Reshaping a nanobody against a YkgJ family protein

The starting design was a 122-residue nanobody that laid all three CDR loops against a mostly helical face of its target, a YkgJ family cysteine cluster protein from Nitrospirota, or possibly one domain of it. The structures were modeled, so every effect on binding below is a prediction and not a measurement.

Target: MTLLNLLNYELSWHDREKWDKAIHLLKIFLSAHHEEIAHVRDLARIIRFRIDEIDAFIQQNTSIVCPHCERVCCINRHGYYDYEDLIYIHTLGLKPPIYKEDLSDADPCQFLSEFGCTIQRAVRPFRCNWYFCNALLEHIEQGPAKPYRTFIRQLDEILELRKEMLDEFFRILKTNFLHSLSS

Starting nanobody: QVQLVESGGGLVQAGGSLRLSCAASGLFFQLYTMGWFRQAPGKEREFVAAILPSGRTNYADSVKGRFTISRDNSKNTQYLQMNSLKPEDTAVYYCAAGVLDDVDDPDYYDYWGQGTQVTVSS

Structure prediction before any mutation:
């Protein structure tokens, strides 16, 4: 099973073996093609800086709302990693935290502490940068529209960079797969 | 690129019901205000309903109590349930997506669908 085949397979959230195999092959691929993926790394680094730029808006709103919240919105379902997250994280030379798979989707996220998320922003699933609970959304909606419109514009730009990074990664992966078939 | 695709329009007798759907792609659907506008021949496009990211809703006075807007973020889809339809509801209905502020002002919506025809016969 090649990395290309694994990443194109629809993965169940409970298929740890396929996840572990994909991470292993991804690390081998990134190491073997270090020079070829230079542009992918550059894009990943830009994305990381742009995510840091939206952090202030997120923290400003969460610091006001979340200490008073009776219902935890950071739940395991919202914090699961996907293949696109793994490509981004490993391209940066980082790795996701060790992860328990047999937890309830609705339970509080395994990485949530009394002081917030214990994972540095660079290795959080992408969803964690844009998923807001209803309480937080209601707070934002009652405030000034311009900061939120600015945040959405920044997030849309990150999404475009992320698409470009992933498109380039898969182009390189497919090229090397086709080359190996011809040898 | 963002695409908004309406469906569910058609011909219905007065007093009847229709459910419009709008499927969205290429945006963070959960973070957008979704709206419905309509335009009858020879008239300006008018606001029908909007649903904010939180689920809060707004309706034009002419449709309150008869129309219900909803959203399913897991399917990136919003809906307009139209009950007790009148001939005056005949129009092309447009899905729109925007970011907060005056939800009844079309200038605050960044993306628009092609529209779906609703015709209510007497």
């Amino acid at each position: 099973m090649t990395l290309l085949n694994l990443l194109n397979y629809e993965l169940s959230w409970h298929d740890r073996e396929k996840w572990d195999k994909a991470i292993h092959l991804l690390k081998i691929f990134l190491s073997a093609h270090h020079e070829e993926i230079a542009h992918v790394r550059d894009l990943a680094r830009i994305i990381r800086f742009r995510i840091d730029e939206i952090d202030a808006f997120i923290q400003q709103n969460t610091s006001i709302v979340c200490p008073h919240c009776e219902r935890v919105c950071c739940i395991n379902r919202h914090g699961y990693y996907d293949y696109e997250d793994l490509i981004y994280i490993h391209t940066l030379g980082l790795k996701p935290p060790i992860y328990k798979e047999d937890l309830s989707d609705a339970d509080p996220c395994q990485f949530l502490s009394e002081f917030g998320c214990t994972i540095q922003r660079a290795v959080r699933p992408f969803r964690c940068n844009w998923y807001f609970c209803n309480a937080l959304l209601e707070h934002i909606e009652q405030g000034p529209a311009k900061p939120y419109r600015t945040f959405i514009r920044q997030l849309d730009e990150i999404l475009e960079l992320r698409k470009e990074m992933l498109d380039e990664f898969f182009r390189i992966l497919k090229t090397n797969f086709l080359h190996s078939l011809s040898s | 690129q963002v695409q908004l695709v309406e469906s569910g329009g058609g011909l219905v007798q007065a007093g009847g019901s229709l459910r419009l759907s709008c499927a969205a792609s290429g945006l963070f659907f959960q973070l957008y205000t979704m709206g419905w506008f309509r335009q009858a021949p020879g008239k300006e496009r008018e606001f029908v309903a909007a649903i904010l990211p939180s689920g809060r809703t707004n309706y034009a006075d002419s449709v309150k109590g008869r129309f219900t807007i909803s959203r399913d973020n897991s399917k990136n889809t919003q809906y307009l349930q139209m009950n007790s339809l009148k001939p005056e509801d005949t129009a092309v209905y447009y899905c729109a997506a925007g970011v907060l502020d005056d939800v009844d002002d079309p200038d605050y919506y960044d993306y628009w669908g092609q529209g779906t025809q609703v015709t209510v016969s007497s």

Numbering runs sequentially along each chain, without an antibody scheme, and residues numbered above 122 belong to the target. CDR1 covered a hydrophobic stretch including the target's Trp130, Phe132, Ile152 and Leu155. CDR2 sat by Leu137, Glu138 and Glu141, while CDR3 lay against Ile140, Ala145, Tyr148 and Arg149. Each mutant was built on the running best, initially this design, and compared with it.

For the p.Arg56Lys/p.Leu100Gly mutant, the predicted strength of binding shrank. In CDR2, Arg56 had only grazed the target, and lysine made no lasting contact. In CDR3, Leu100 had nestled against Ile140, Glu141, Ala145 and Tyr148, all of which glycine gave up. That lost packing seemed the likelier cause, though neither mutation was tested alone.

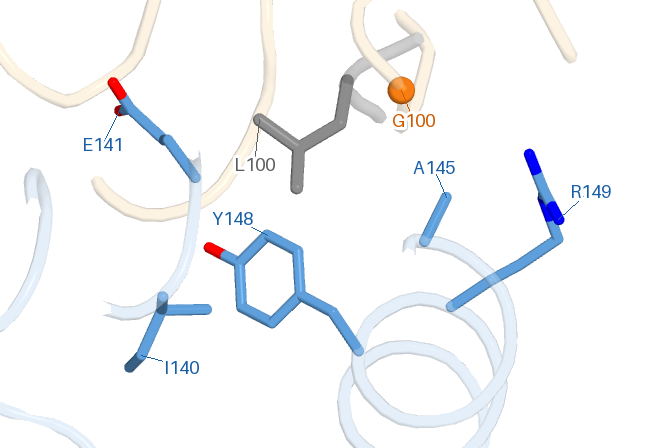
The p.Leu100Gly mutation beside the target's Ile140, Ala145 and Tyr148, with the old side chain gray, the new one orange and target residues blue. Dashes in these pictures mark polar contacts in a single prediction; the discussion ignores those that don't recur across predictions.

If p.Phe28Tyr/p.Tyr32Asn were made, the model suggested, binding would be badly compromised. In CDR1, Phe28 had rested on the target's Phe126, Trp130, Leu155 and Leu159, while Tyr32 touched Ile152 and hydrogen-bonded to Asp156. The mutant could not be placed reliably. A hydroxyl may have been unwelcome on that greasy patch, or asparagine too short to replace tyrosine.

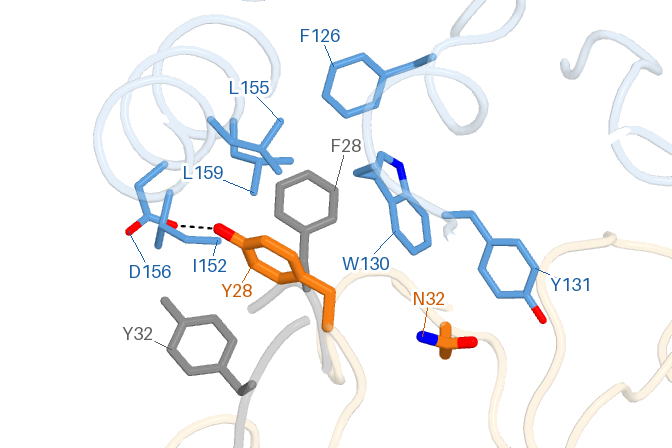
The p.Phe28Tyr/p.Tyr32Asn mutations near the target's Trp130, Ile152, Leu155 and Asp156.

As a result of p.Phe28Ile, predicted affinity increased. Isoleucine kept the target's Trp130 and Leu155 but let go of Phe126 and Leu159, so the contacts alone did not explain the gain. Its shape may simply have suited the patch better than a flat ring. This mutant became the running best.

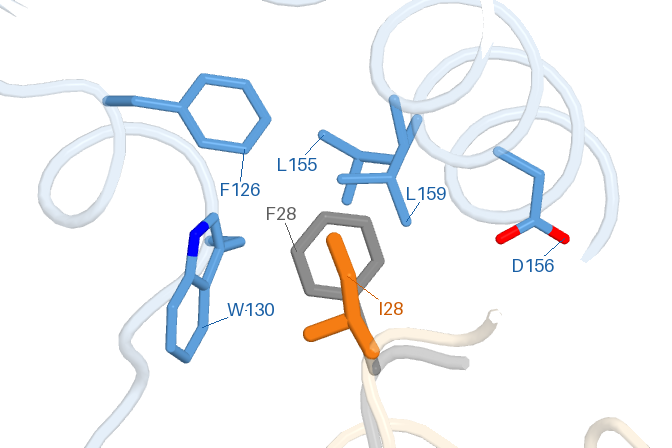
The p.Phe28Ile mutation among the target's Phe126, Trp130, Leu155 and Leu159.

The p.Ile28Met/p.Leu52Lys mutant seemingly had lower affinity in the model than the running best. Met28 kept isoleucine's partners, reached Leu159 and made a backbone hydrogen bond to Asp156. In CDR2, Lys52 leaned on the target's Glu141 as leucine had, without forming a salt bridge. The contacts offered no clear reason for the decline, though flexible side chains cost more to hold still.

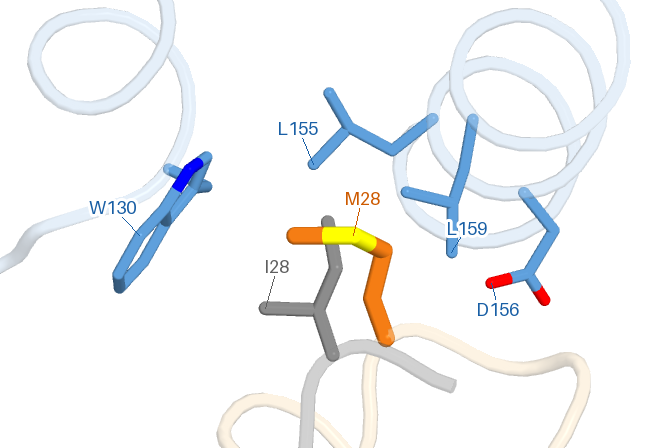
The p.Ile28Met mutation beside the target's Trp130, Leu155, Asp156 and Leu159.

For p.Gly26Tyr/p.Arg56His, the computed binding call was about unchanged. Gly26 in CDR1 had skimmed the target's Leu159, whereas tyrosine lay against Lys163. His56 brushed Glu138 and Glu141, engaging as loosely as arginine had. These contacts were probably too peripheral to matter much, and the mutations were not kept.

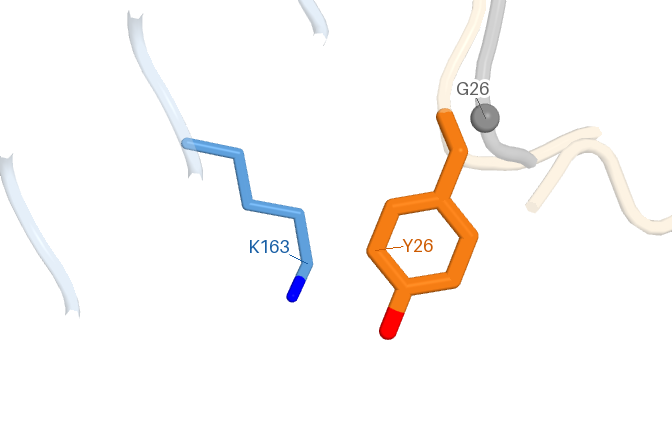
The p.Gly26Tyr mutation next to the target's Lys163.

For the p.Pro53Met/p.Val99Leu mutant, the predicted strength of binding grew. Pro53 in CDR2 had touched only Leu137, but methionine also reached Glu141 and Tyr148. Leu99 in CDR3 kept valine's partners, Tyr148, Arg149 and Ile152. Elsewhere, Gln30 gained a hydrogen bond to the Trp130 backbone and Leu100 settled against Ile140, while Tyr32 left Ile152. Longer nonpolar side chains plausibly filled the space around Tyr148, and the pair joined the running best together.

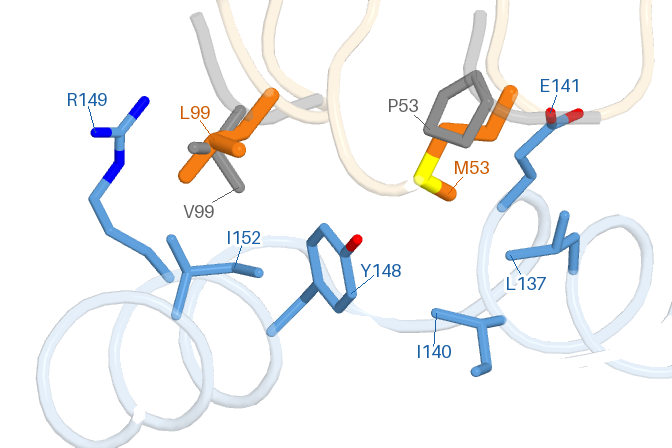
The p.Pro53Met/p.Val99Leu mutations around the target's Leu137, Tyr148, Arg149 and Ile152.

If p.Leu99Phe were made, binding would probably suffer, according to the model. The ring kept the target's Arg149 and Ile152 but lost Tyr148, and Gln30 lost its bond to Trp130. Tyr32 returned to Ile152, Asp110 formed a salt bridge with Arg153 and Tyr111 hydrogen-bonded to Asp156, yet these did not compensate. This lone mutation suggested that the site accommodated leucine better than a rigid ring.

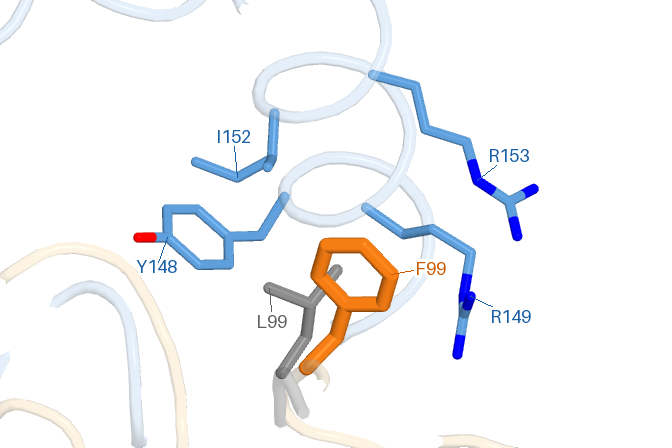
The p.Leu99Phe mutation beside the target's Tyr148, Arg149, Ile152 and Arg153.

As a result of p.Met53Arg/p.Ser54Ala, predicted affinity decreased sharply, and no dependable binding arrangement emerged. Arginine put a charge where methionine had lain against the target's Leu137 and Tyr148. Alanine removed the hydroxyl of Ser54, a residue that had touched Glu138 and hydrogen-bonded to Glu141 through both backbone and side chain. Either change could have unseated CDR2.

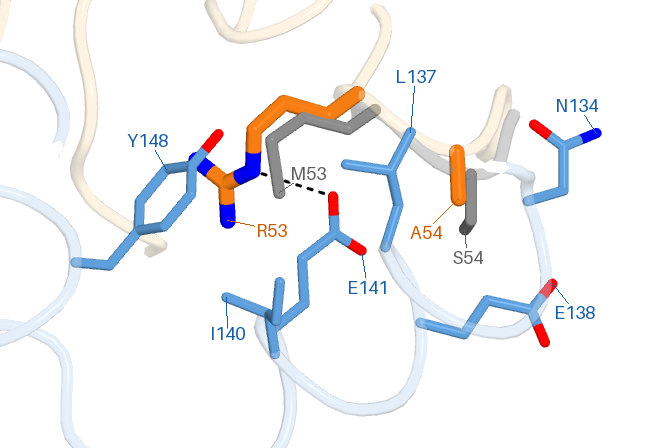
The p.Met53Arg/p.Ser54Ala mutations near the target's Leu137, Glu138, Glu141 and Tyr148.

The p.Ile28Thr/p.Gln30Met/p.Leu31Met mutant appeared to have far lower predicted affinity than the running best. Ile28 had by now been touching Leu159 as well as Trp130 and Leu155; threonine kept only Leu155 and hydrogen-bonded to Asp156. Met30 traded a hydrogen bond for packing against Trp130 and Tyr131, and Met31 added Leu137 and Tyr148 to leucine's packing partners. In CDR3, Asp101 lost a salt bridge it had formed with Arg149. That loss and the polar residue at 28 may have outweighed the gains.

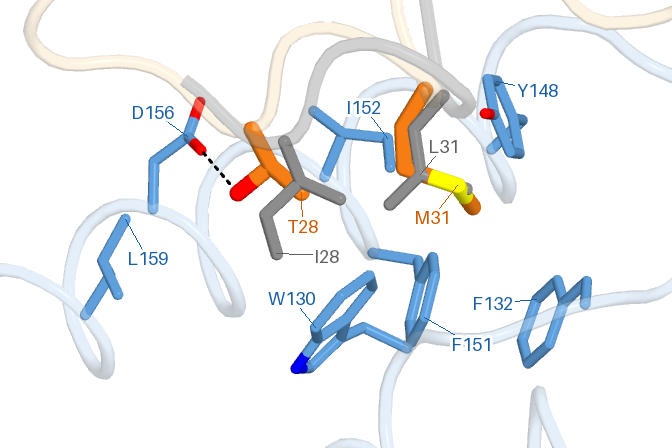
The p.Ile28Thr/p.Leu31Met mutations near the target's Trp130, Phe132, Tyr148 and Asp156.

For p.Leu52Ile/p.Arg56Phe, the computed call was much weaker binding. Ile52 met the target's Glu141 just as leucine had. In this running best, however, Arg56 formed a salt bridge with Glu141, and phenylalanine found no stable partner. Ser54 also slipped off Glu138. Losing a positive charge beside these acidic residues may have hurt, although histidine had been tolerated earlier, when the bridge was absent.

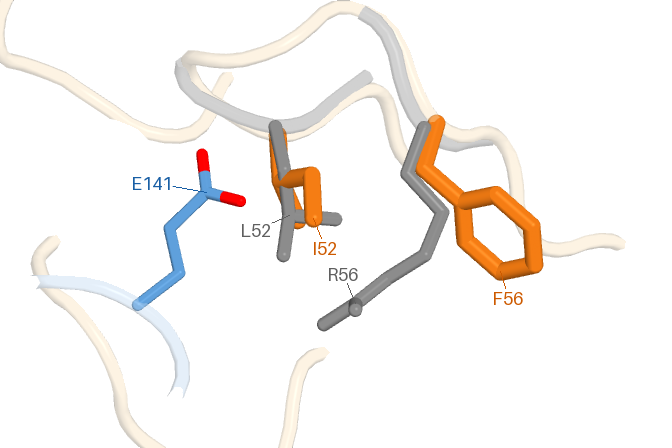
The p.Leu52Ile/p.Arg56Phe mutations beside the target's Glu141.

For the p.Leu31Val/p.Leu52Ile/p.Leu100Ile mutant, predicted binding strength shrank drastically, and its placement was uncertain. Leu31 had sat against the target's Phe132 and Ile152 with its backbone hydrogen-bonded to Tyr148, Leu52 against Glu141, and Leu100 between Ile140 and Tyr148. Every replacement stayed hydrophobic but branched closer to the backbone, which may have spoiled the fit in any of the loops.

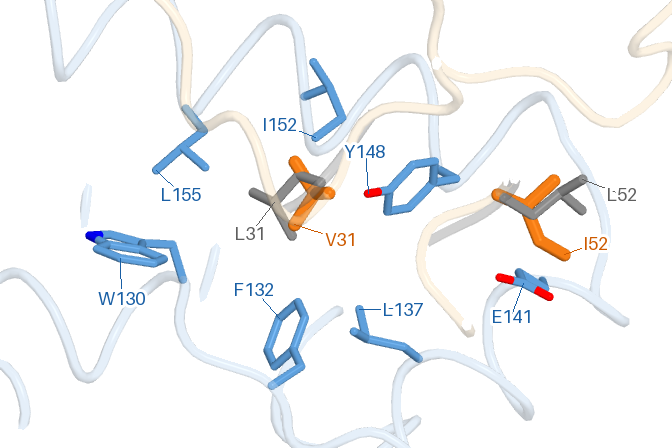
The p.Leu31Val/p.Leu52Ile mutations, laid onto the earlier design's pose, near the target's Phe132, Glu141 and Ile152.

If p.Ile28Ser/p.Tyr32Met/p.Tyr108Arg were made, modeled binding would probably be severely compromised. No trustworthy complex emerged. Serine offered little to the hydrophobic patch Ile28 had covered, and methionine could not reproduce Tyr32's hydrogen bond to the target's Asp156. In CDR3, Tyr108 had just brushed Arg149, so an arginine there might have been repelled.

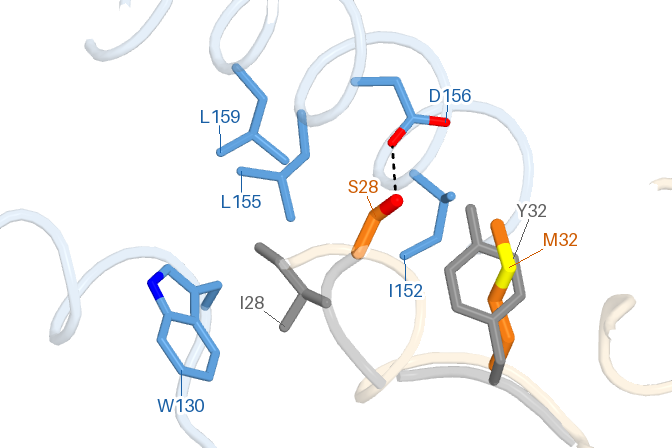
The p.Ile28Ser/p.Tyr32Met mutations near the target's Trp130, Leu155, Asp156 and Leu159.

As a result of p.Tyr32Gly/p.Leu99Ile/p.Asp110Ser, computed affinity fell steeply. Ile99 kept leucine's partners, but Gly32 lost the bond to the target's Asp156, and Ser110 lost the salt bridge to Arg149. CDR1 also seemed to shift: Ile28 and Gln30 came away from Trp130 and Leu31 from Phe132, while Leu27 moved onto Trp130 and Leu159. Tyr32 may have helped hold that loop in shape.

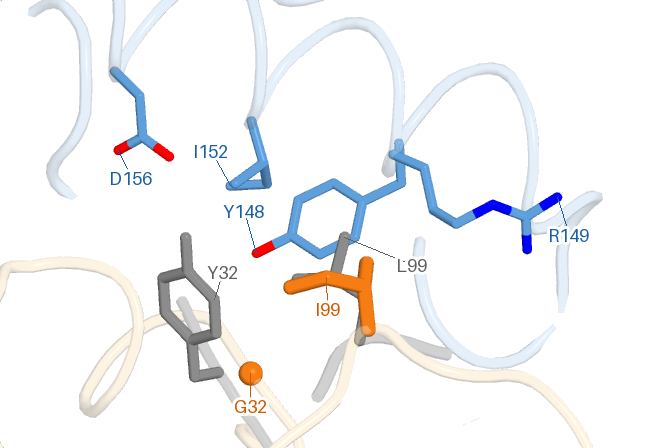
The p.Tyr32Gly/p.Leu99Ile mutations near the target's Tyr148, Arg149, Ile152 and Asp156.

The p.Gln30Ile/p.Asp101Glu/p.Tyr108Asp mutant seemingly had higher predicted affinity than the running best. Ile30 exchanged glutamine's hydrogen bond for packing against the target's Trp130 and Tyr131. The longer Glu101 kept the salt bridge to Arg149 and also touched Ala145. Asp108 only skimmed Arg149, as tyrosine had, but added a complementary charge nearby. Each was a plausible contributor, and all were carried forward.

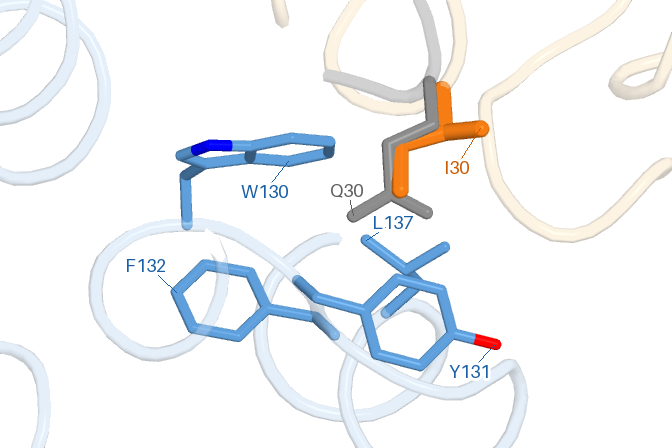
The p.Gln30Ile mutation beside the target's Trp130, Tyr131 and Phe132.

For p.Ile28Val/p.Met53Ile/p.Leu99Tyr, the computed call was greatly weakened binding. The shorter Val28 lost the target's Leu159, while Ile53 kept methionine's partners. Tyr99 held only Arg149, giving up Tyr148 and Ile152. Its neighbors suffered too, with Leu100 leaving Ile140 and Ala145 and Glu101 losing its salt bridge, though Tyr32 regained Ile152 and Asp156. In keeping with the phenylalanine result, a ring at 99 may have displaced CDR3.

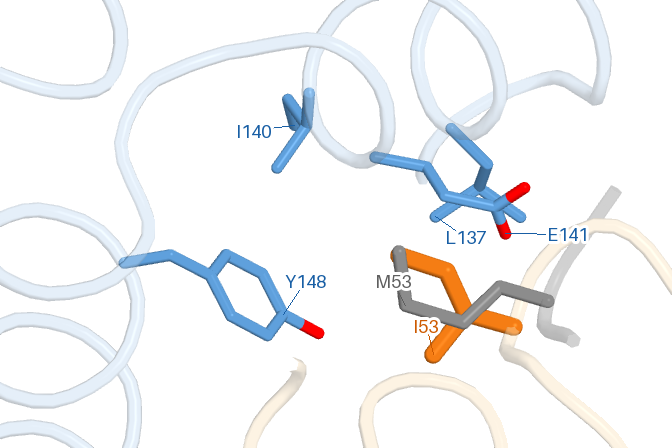
The p.Met53Ile mutation among the target's Leu137, Ile140, Glu141 and Tyr148.

The best design overall therefore carried p.Phe28Ile/p.Gln30Ile/p.Pro53Met/p.Val99Leu/p.Asp101Glu/p.Tyr108Asp. It was predicted to bind far better than the starting nanobody, with a confidently modeled interface.

Final nanobody: QVQLVESGGGLVQAGGSLRLSCAASGLIFILYTMGWFRQAPGKEREFVAAILMSGRTNYADSVKGRFTISRDNSKNTQYLQMNSLKPEDTAVYYCAAGLLEDVDDPDDYDYWGQGTQVTVSS

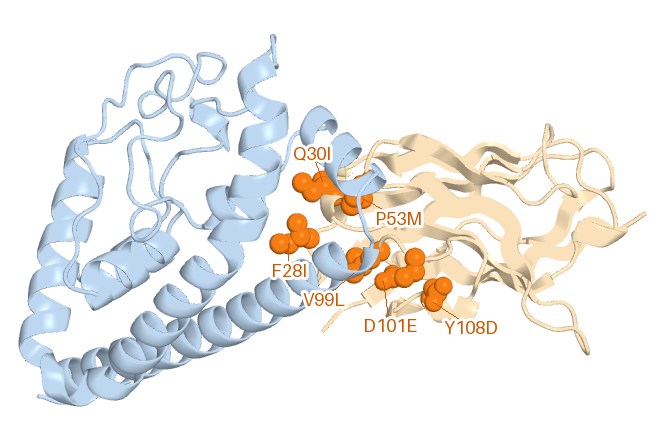
The whole final complex, with the target pale blue, the binder pale orange and side chains that differ from the start as orange spheres.

Against this target, the predictions favored well-fitted aliphatic side chains on the hydrophobic face. In CDR1, that meant Ile28 on the target's Trp130, Leu155 and Leu159, Ile30 on Trp130 and Tyr131, and Leu31 on Phe132 and Ile152. Around Tyr148, it meant the binder's Met53, Leu99 and Leu100. Near the target's Glu141, they favored Leu52 for packing, Ser54 for hydrogen bonds and Arg56 for a salt bridge, while Arg149 was best met by acidic residues at 101 and 110, and perhaps 108.

The predictions argued against aromatic rings at 99, small or polar residues at 28, a charge at 53, and cutting back Leu100. Tyr32 also looked worth keeping, despite having no steady target contact in the final model. Only isoleucine over phenylalanine at 28 and leucine over phenylalanine at 99 were established in isolation, so the other preferences remain inferences from combined mutations.